# Changing a minibinder against a Flavobacterium isochorismatase-like domain-containing protein

Target sequence: MKIRYSKTALVLLAIQNDYFYKGKMELKECDEVAVIAKKTLAIFRKKRKHIIYVKHLEVKKNATCFVPGTVGAEIYSEVAPIKGEKIIVKNNPNSFVETDLFEYLEQHGIKYLTIVGMMSNMHADTTVRTAKDLGFNVELIGVGTA

Starting binder: SDNDLLVFIIVLQILSENGGSLKIPAKAFDKLLNVAEKFESEFPDEEYEDDDSDYELTDEMEKKLYEFIKEDFGDFDEDNFKVKIIKV

Predicted starting complex, target first:
Amino acid sequence: MKIRYSKTALVLLAIQNDYFYKGKMELKECDEVAVIAKKTLAIFRKKRKHIIYVKHLEVKKNATCFVPGTVGAEIYSEVAPIKGEKIIVKNNPNSFVETDLFEYLEQHGIKYLTIVGMMSNMHADTTVRTAKDLGFNVELIGVGTA
Amino acid sequence: SDNDLLVFIIVLQILSENGGSLKIPAKAFDKLLNVAEKFESEFPDEEYEDDDSDYELTDEMEKKLYEFIKEDFGDFDEDNFKVKIIKV
């Protein structure tokens, strides 16, 4: 059986403060996913693989969560980016829409994605489906439905 | 260990293929790590390639990996993820 290990990257999908305790969109499972993200991040960093953060921002005037410039929109400190790691900002459930995610993946020859995510199943499912349609191999480790 | 990423990816891809799902539930993560530890302990001397080439499992490795998955995931059925093992 052939294991697709070459050109693998980690995607941390929307692991942001508003999903955590006293955040605007607090999830019961946020701590579990954060532990998973932290452990997975350590493994990928050890092998110096590409690390990509997808940061969701709500840009509507009446937005109450993930508002640009707020603490709630910041990436959770336990998985904070370090120098050289890529940050993608998105405004759509699909992480490929109006972002440079595809360009980044292609420029670095990335073919395989491990995604750890806080997003609802629909948002994560949309991103995963698009990645597969574009020819990437994808595994998602994520939060169950809220 | 030096093989922890490769073993993690091996287990992740096998679970994805046998679960019939693109999504591995967060609740399955500790089981995934335990399977990875068992697999690495069973095959500790493999010189896993450091370049960006894909890895080929032997029939023995694949069979043993399915045994470990069955031990830890055999009755796991959550979030539309159910492990189905086809033995060789």

Nothing was measured in a lab: every structure and outcome here is a computed prediction.

## Step 1: Q13F+A26N+F29I

The binder's Gln13 hydrogen-bonded to the backbone of target Arg4, Ala26 touched target Glu32, and Phe29 lay against target Ile36, Lys39 and Ile141. With these changes, the binder appeared to fall far below the starting design, which remained the working design. No reliable pose emerged, though phenylalanine could not have supplied glutamine's hydrogen bond.

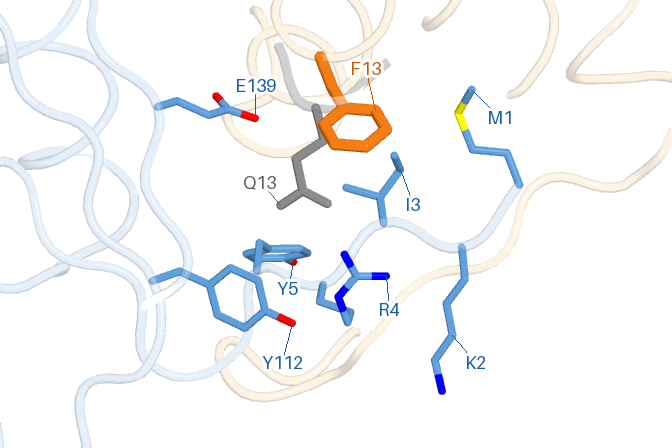
Q13F near target Ile3, Arg4 and Glu139, with the old side chain gray, the new one orange and target residues blue. Here and below, any dashes link polar atoms that lie close in one sampled model; a bond that most other predictions lack is treated as absent in the text.

## Step 2: I10V+K23R

Binder Ile10 touched target Ile3, while Lys23 contacted target Asn121 and Leu140. The variant's predicted engagement faded, and it was dropped. Val10 kept its contact, while Arg23 lay against target Met119 and Gly144. Binder Ile24 lost its backbone bond to target Leu140, suggesting that the strand had shifted.

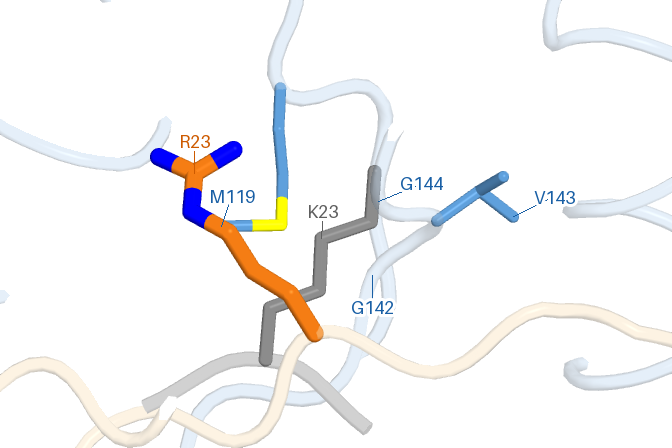
K23R near target Met119 and Gly144, with the old binder overlaid on the new pose.

## Step 3: F8Y+I9L+N34K

Binder Phe8 nestled against target Thr40, Ile43 and Phe44, Ile9 touched target Tyr5, and Asn34 had no stable partner. These changes presumably made binding inferior and were discarded. Tyr8 added a hydrogen bond to target Thr40 and Leu9 kept its contact, but losses elsewhere, including binder Asp52's salt bridge to target Lys7, may have mattered more.

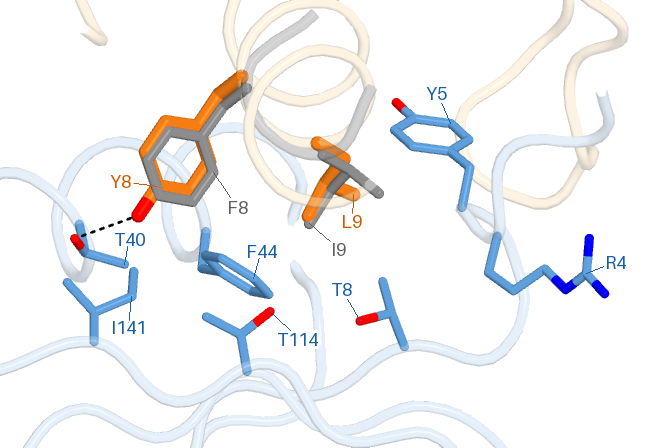
I9L and F8Y near target Tyr5, Thr40 and Phe44.

## Step 4: Q13M+L57V+Y66W

Binder Gln13 bonded to target Arg4, Leu57 lay against target Met1 and Ile3, and Tyr66 grazed that methionine. The changed binder appeared to underperform the working design and was dropped. Its pose was too uncertain to interpret, although position 13 had again lost its polar amide.

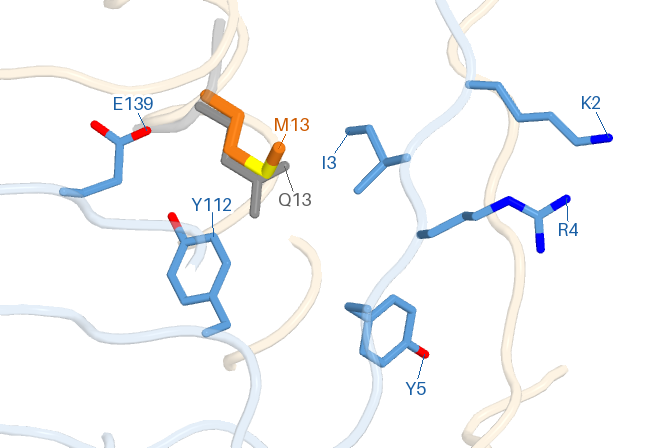
Q13M near target Ile3, Arg4 and Glu139.

## Step 5: K23R+P25N

Binder Lys23 contacted target Asn121 and Leu140, and Pro25 brushed target Gly142. Predicted engagement intensified, and this became the working design. Arg23 rested on target Met119, Asn25 made only faint contacts, and binder Gly19 gained backbone bonds to target Lys132 and Glu139. Step 2 had shown similar shifts, so perhaps removing the rigid proline helped the strand accommodate them.

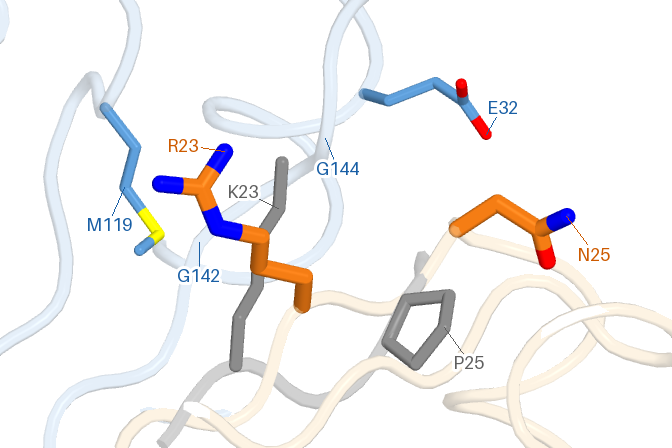
K23R and P25N near target Glu32, Met119 and Gly142, with the old binder overlaid on the new pose.

## Step 6: R23K+N25E+D54E

Binder Arg23 touched target Met119, Asn25 grazed target Glu32, and Asp54 bonded to the backbone of target Tyr5. The changes presumably left binding inferior and were rejected. Glu54 traded that bond for a salt bridge with target Arg4. Its extra length may have fitted poorly, or Glu25 may have repelled target Glu32.

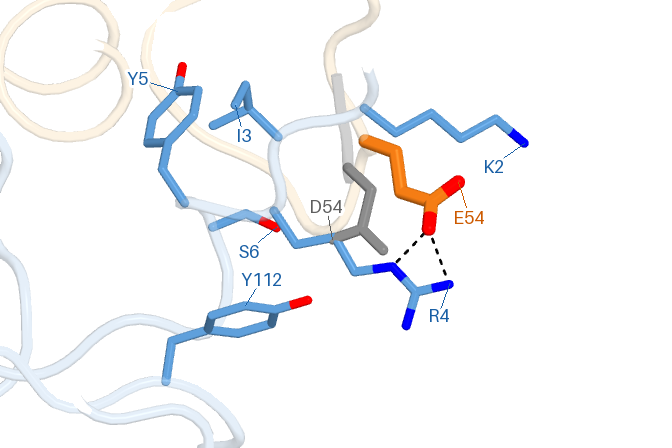
D54E near target Lys2, Arg4 and Tyr5.

## Step 7: F8Y+N25S

Binder Phe8 contacted target Thr40, Ile43 and Phe44, while Asn25 skimmed target Glu32 and Ile36. The new binder appeared to match the working design, which was retained. Tyr8 kept the ring contacts and hydrogen-bonded to target Thr40, a bond that may merely have repaid the cost of taking its hydroxyl out of water.

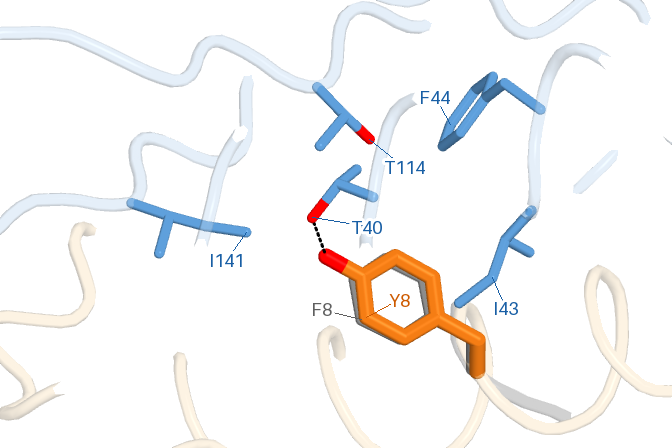
F8Y near target Thr40, Ile43 and Phe44.

## Step 8: F8V+Y55L+L57E

Binder Phe8 covered the patch around target Phe44, while Tyr55 and Leu57 paired backbones with target Ile3 and Met1. Predicted engagement faded sharply, and the variant was discarded. No dependable pose was found. Shrinking the ring and putting a charge against nonpolar residues could both have hurt.

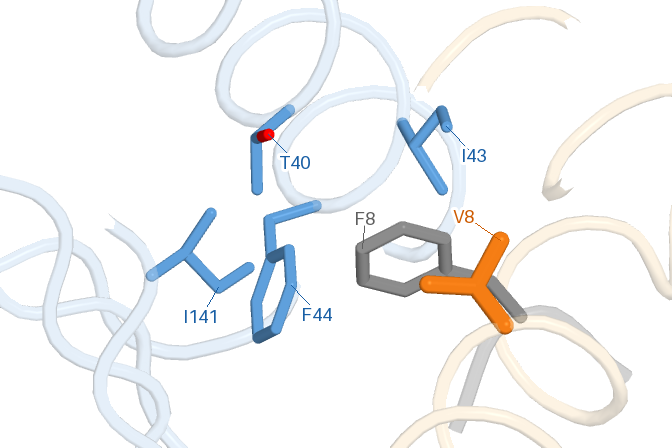
F8V near target Thr40, Ile43 and Phe44.

## Step 9: L22F+Y55H+E56K

Binder Leu22 paired with target Leu140 and Gly142, Tyr55 paired with target Ile3, and Glu56 touched target Lys2. These changes presumably made binding inferior and were dropped. The backbone pairing survived and Phe22 reached target Ile141, but Lys56 lost its contact with target Lys2, possibly through charge repulsion.

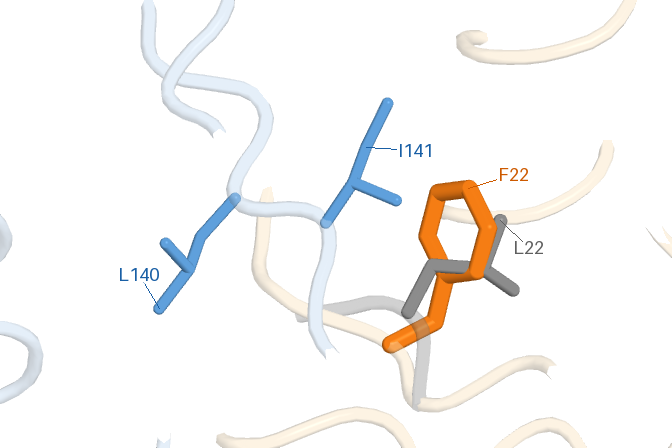
L22F near target Leu140 and Ile141.

## Step 10: I24V+N25H

Binder Ile24 made a backbone bond to target Gly142, and Asn25 lightly touched target Glu32 and Ile36. The changed binder appeared to underperform and was rejected. Val24 lost the bond, and binder Arg23 and Ala26 also lost contacts, suggesting that the whole segment had loosened.

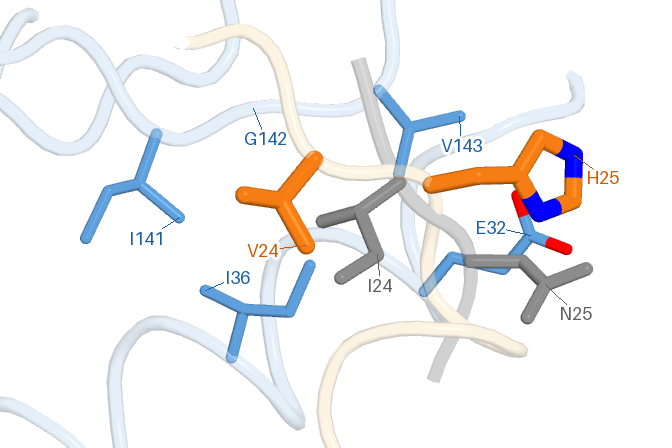
I24V and N25H near target Glu32, Ile141 and Gly142.

## Step 11: N18I+G20H+E56D

Binder Asn18 and Gly20 brushed target Glu139 from a loop, and Glu56 touched target Lys2. Predicted engagement declined, so the working design stood. Ile18 and His20 found no lasting partners, Asp56 made only slight contact, and binder Gly19 lost its bond to target Glu139. The loop may have needed glycine's flexibility.

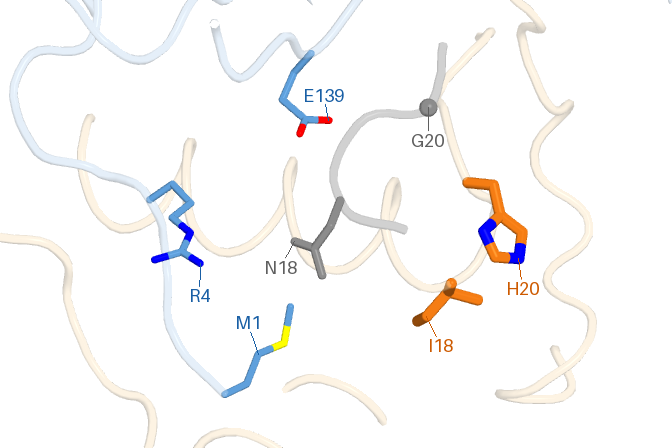
G20H and N18I near target Met1, Arg4 and Glu139.

## Step 12: I9L+I14F+E17K

Binder Ile9 touched target Tyr5, Ile14 touched target Met1, and Glu17 had no consistent partner. These changes presumably made binding superior and were carried forward. Leu9 and Phe14 kept the same partners, Lys17 stayed free, and binder Glu62 gained a bond to the backbone of target Met1. Leucine's preference for helices or the ring's fit against methionine may have helped.

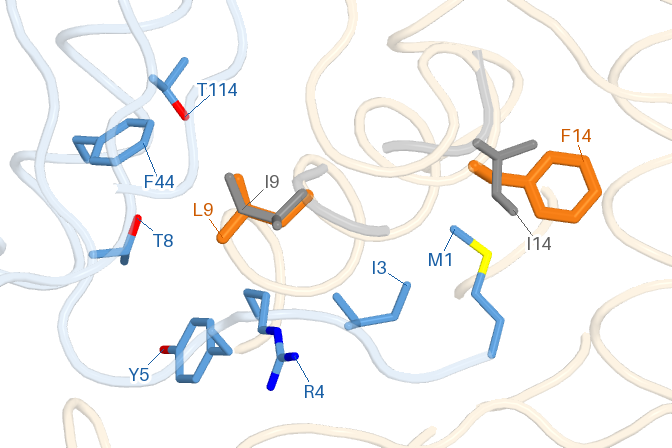
I9L and I14F near target Met1, Ile3 and Tyr5.

## Step 13: I10V+E49P+D50G

Binder Ile10 touched target Ile3, while loop residues Glu49 and Asp50 grazed target Tyr5. The new binder appeared to outbind the working design and replaced it. The changed residues gained no partners, but binder Lys17, Ile24 and Tyr55 now lay against target Met1, Ile141 and Ile3, respectively, while some other contacts lapsed. Proline and glycine may have reshaped the loop, an indirect benefit the contacts could not confirm.

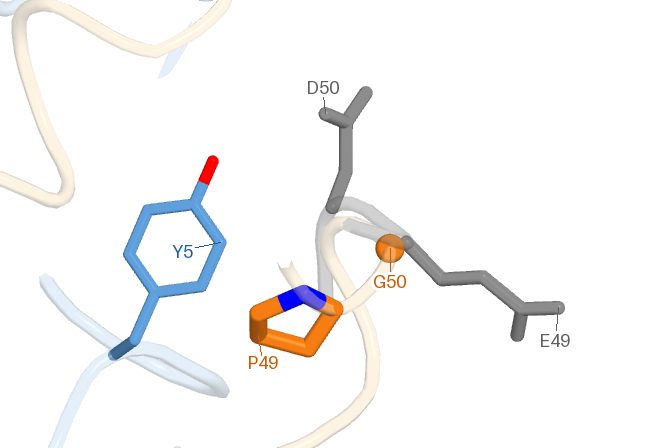
D50G and E49P near target Tyr5, with the old binder overlaid on the new pose.

## Step 14: I24S+D54G+Y55F

Binder Ile24 contacted target Ile141 and Gly142, Asp54 bonded to target Lys2, Tyr5, Ser6 and Tyr112, and Tyr55 paired with target Ile3. Predicted engagement faded steeply, and the variant was dropped. Phe55 preserved its contacts, but Ser24 and Gly54 hardly reached the target. Losing both a nonpolar anchor and a polar network probably explained the fall.

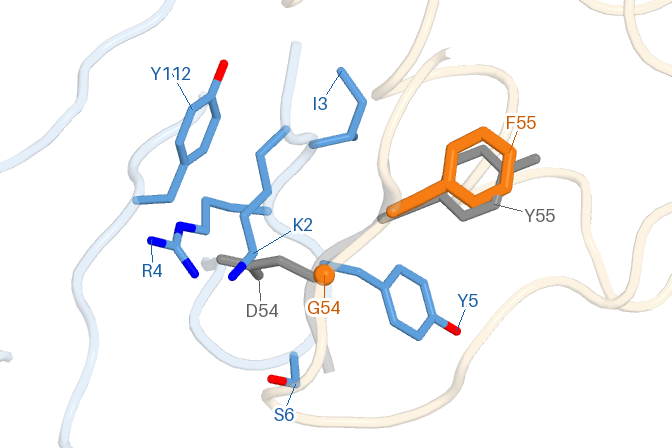
D54G and Y55F near target Lys2, Ile3, Ser6 and Tyr112.

## Step 15: Q13S+D51G+D54Y

Binder Gln13 bonded to target Arg4, Asp51 to target Tyr5 and Lys47, and Asp54 held its polar network. The changes presumably left binding inferior and were rejected. Ser13 and Gly51 made only glancing contacts, while Tyr54 lay against target Lys2 and Arg4. That packing apparently could not replace the lost hydrogen bonds and salt bridges.

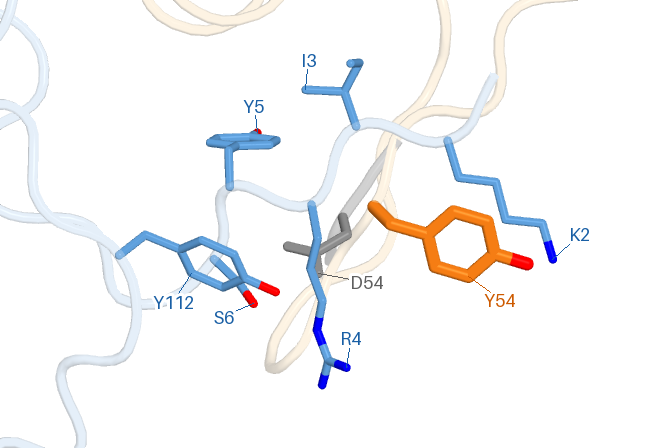
D54Y near target Lys2, Arg4 and Ser6.

## Step 16: D4F+F29V+E56L

Binder Asp4 formed a salt bridge with target Lys46, Phe29 spanned target Ile36 and Lys39, and Glu56 bonded to the backbone of target Met1. The changed binder appeared to underperform badly and was discarded. Phe4 touched target Ile43, but both polar links vanished and Val29 no longer reached target Lys39. These losses probably added up.

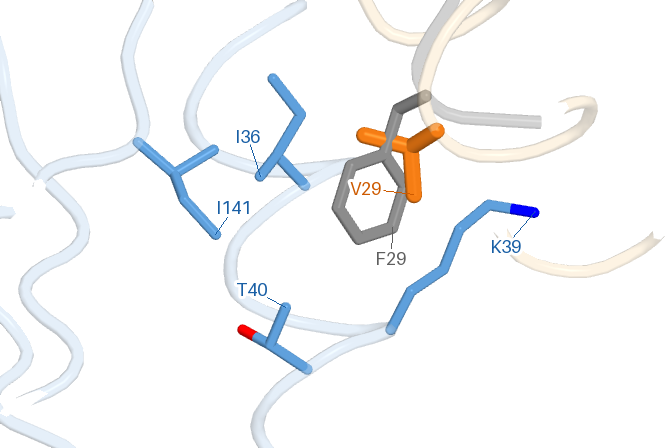
F29V near target Ile36 and Lys39.

## Step 17: L5V+K17I+L57Y

Binder Leu5 sat among target Tyr5, Ile43, Phe44, Lys47 and Lys49, while Lys17 and Leu57 touched target Met1. Predicted engagement fell sharply, so the working design stayed. Tyr57 kept its contacts, but Val5 lost target Tyr5, Ile17 had no regular partner, and binder Gln13 let go of target Arg4. Valine, shorter and less suited to helices, may have unseated the first helix.

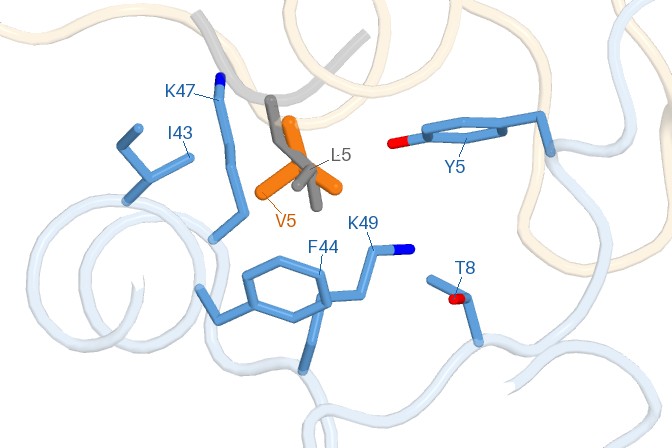
L5V near target Tyr5, Ile43, Phe44 and Lys47.

## Step 18: F8Y+L12P+D52E

Binder Phe8 covered the patch around target Phe44, Leu12 touched target Glu139 and Ile141, and Asp52 brushed target Ser6. These changes presumably made binding far inferior and were dropped. The pose shifted: Pro12 lost contact and Tyr8 nearly did, although Glu52 gained backbone links. Since Tyr8 had been tolerated in step 7, the helix-breaking proline was the likeliest cause.

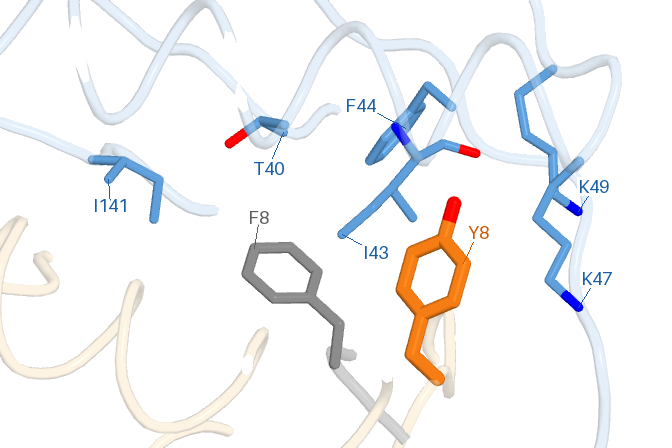
F8Y near target Thr40, Ile43 and Phe44.

## Step 19: F29V+D51R+E62A

Binder Phe29 spanned target Ile36 and Lys39, Asp51 formed a salt bridge with target Lys47, and Glu62 bonded to target Met1. The changed binder appeared to fall far short of the working design and was rejected. Val29 again lost target Lys39, and Ala62 had no partner. Arg51 made backbone bonds but sat near target Lys49, probably exchanging attraction for repulsion.

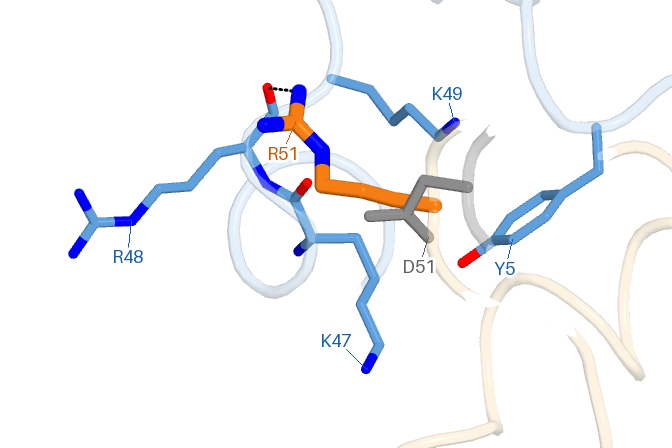
D51R near target Tyr5, Lys47, Arg48 and Lys49.

## The final design

The best design came from step 13 and carried I9L+I10V+I14F+E17K+K23R+P25N+E49P+D50G. It was predicted to bind far better than the start, with a confidently modelled interface.

Final binder: SDNDLLVFLVVLQFLSKNGGSLRINAKAFDKLLNVAEKFESEFPDEEYPGDDSDYELTDEMEKKLYEFIKEDFGDFDEDNFKVKIIKV

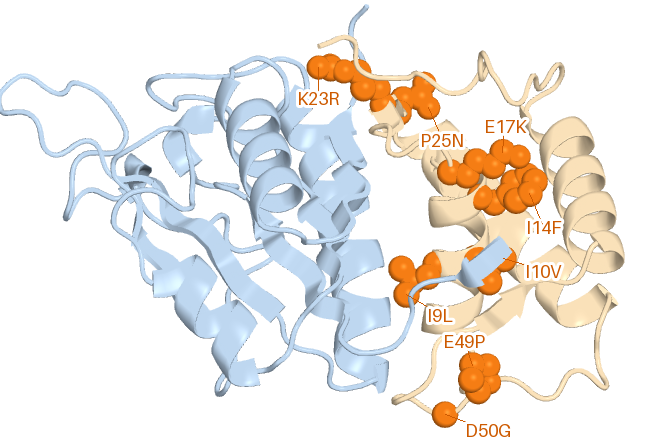
The final complex, with the target pale blue, the binder pale orange and side chains that differ from the start as orange spheres.

## What this target wants

The predictions favored an unbroken first helix on the binder, with leucine at 5 and an aromatic ring at 8 against target Ile43 and Phe44, leucine at 12 against target Ile141, and glutamine at 13 bonding to target Arg4. They also favored backbone pairing at two sites: binder 22–24 with target Leu140–Gly142, and binder 55–57 with target Met1–Ile3. Nonpolar bulk suited binder Ile24, Phe29 and Leu57.

Acidic side chains were favored at binder 4, 51 and 54, facing target Lys46, Lys47 and Lys2, and at 56 and 62 near the target's N-terminus. Variants that shrank the nonpolar anchors, removed or reversed these charges, or put proline in the first helix were predicted to bind worse. Because changes came in groups, each preference remained an inference, and the predicted gains came from changes around these anchors that left them in place.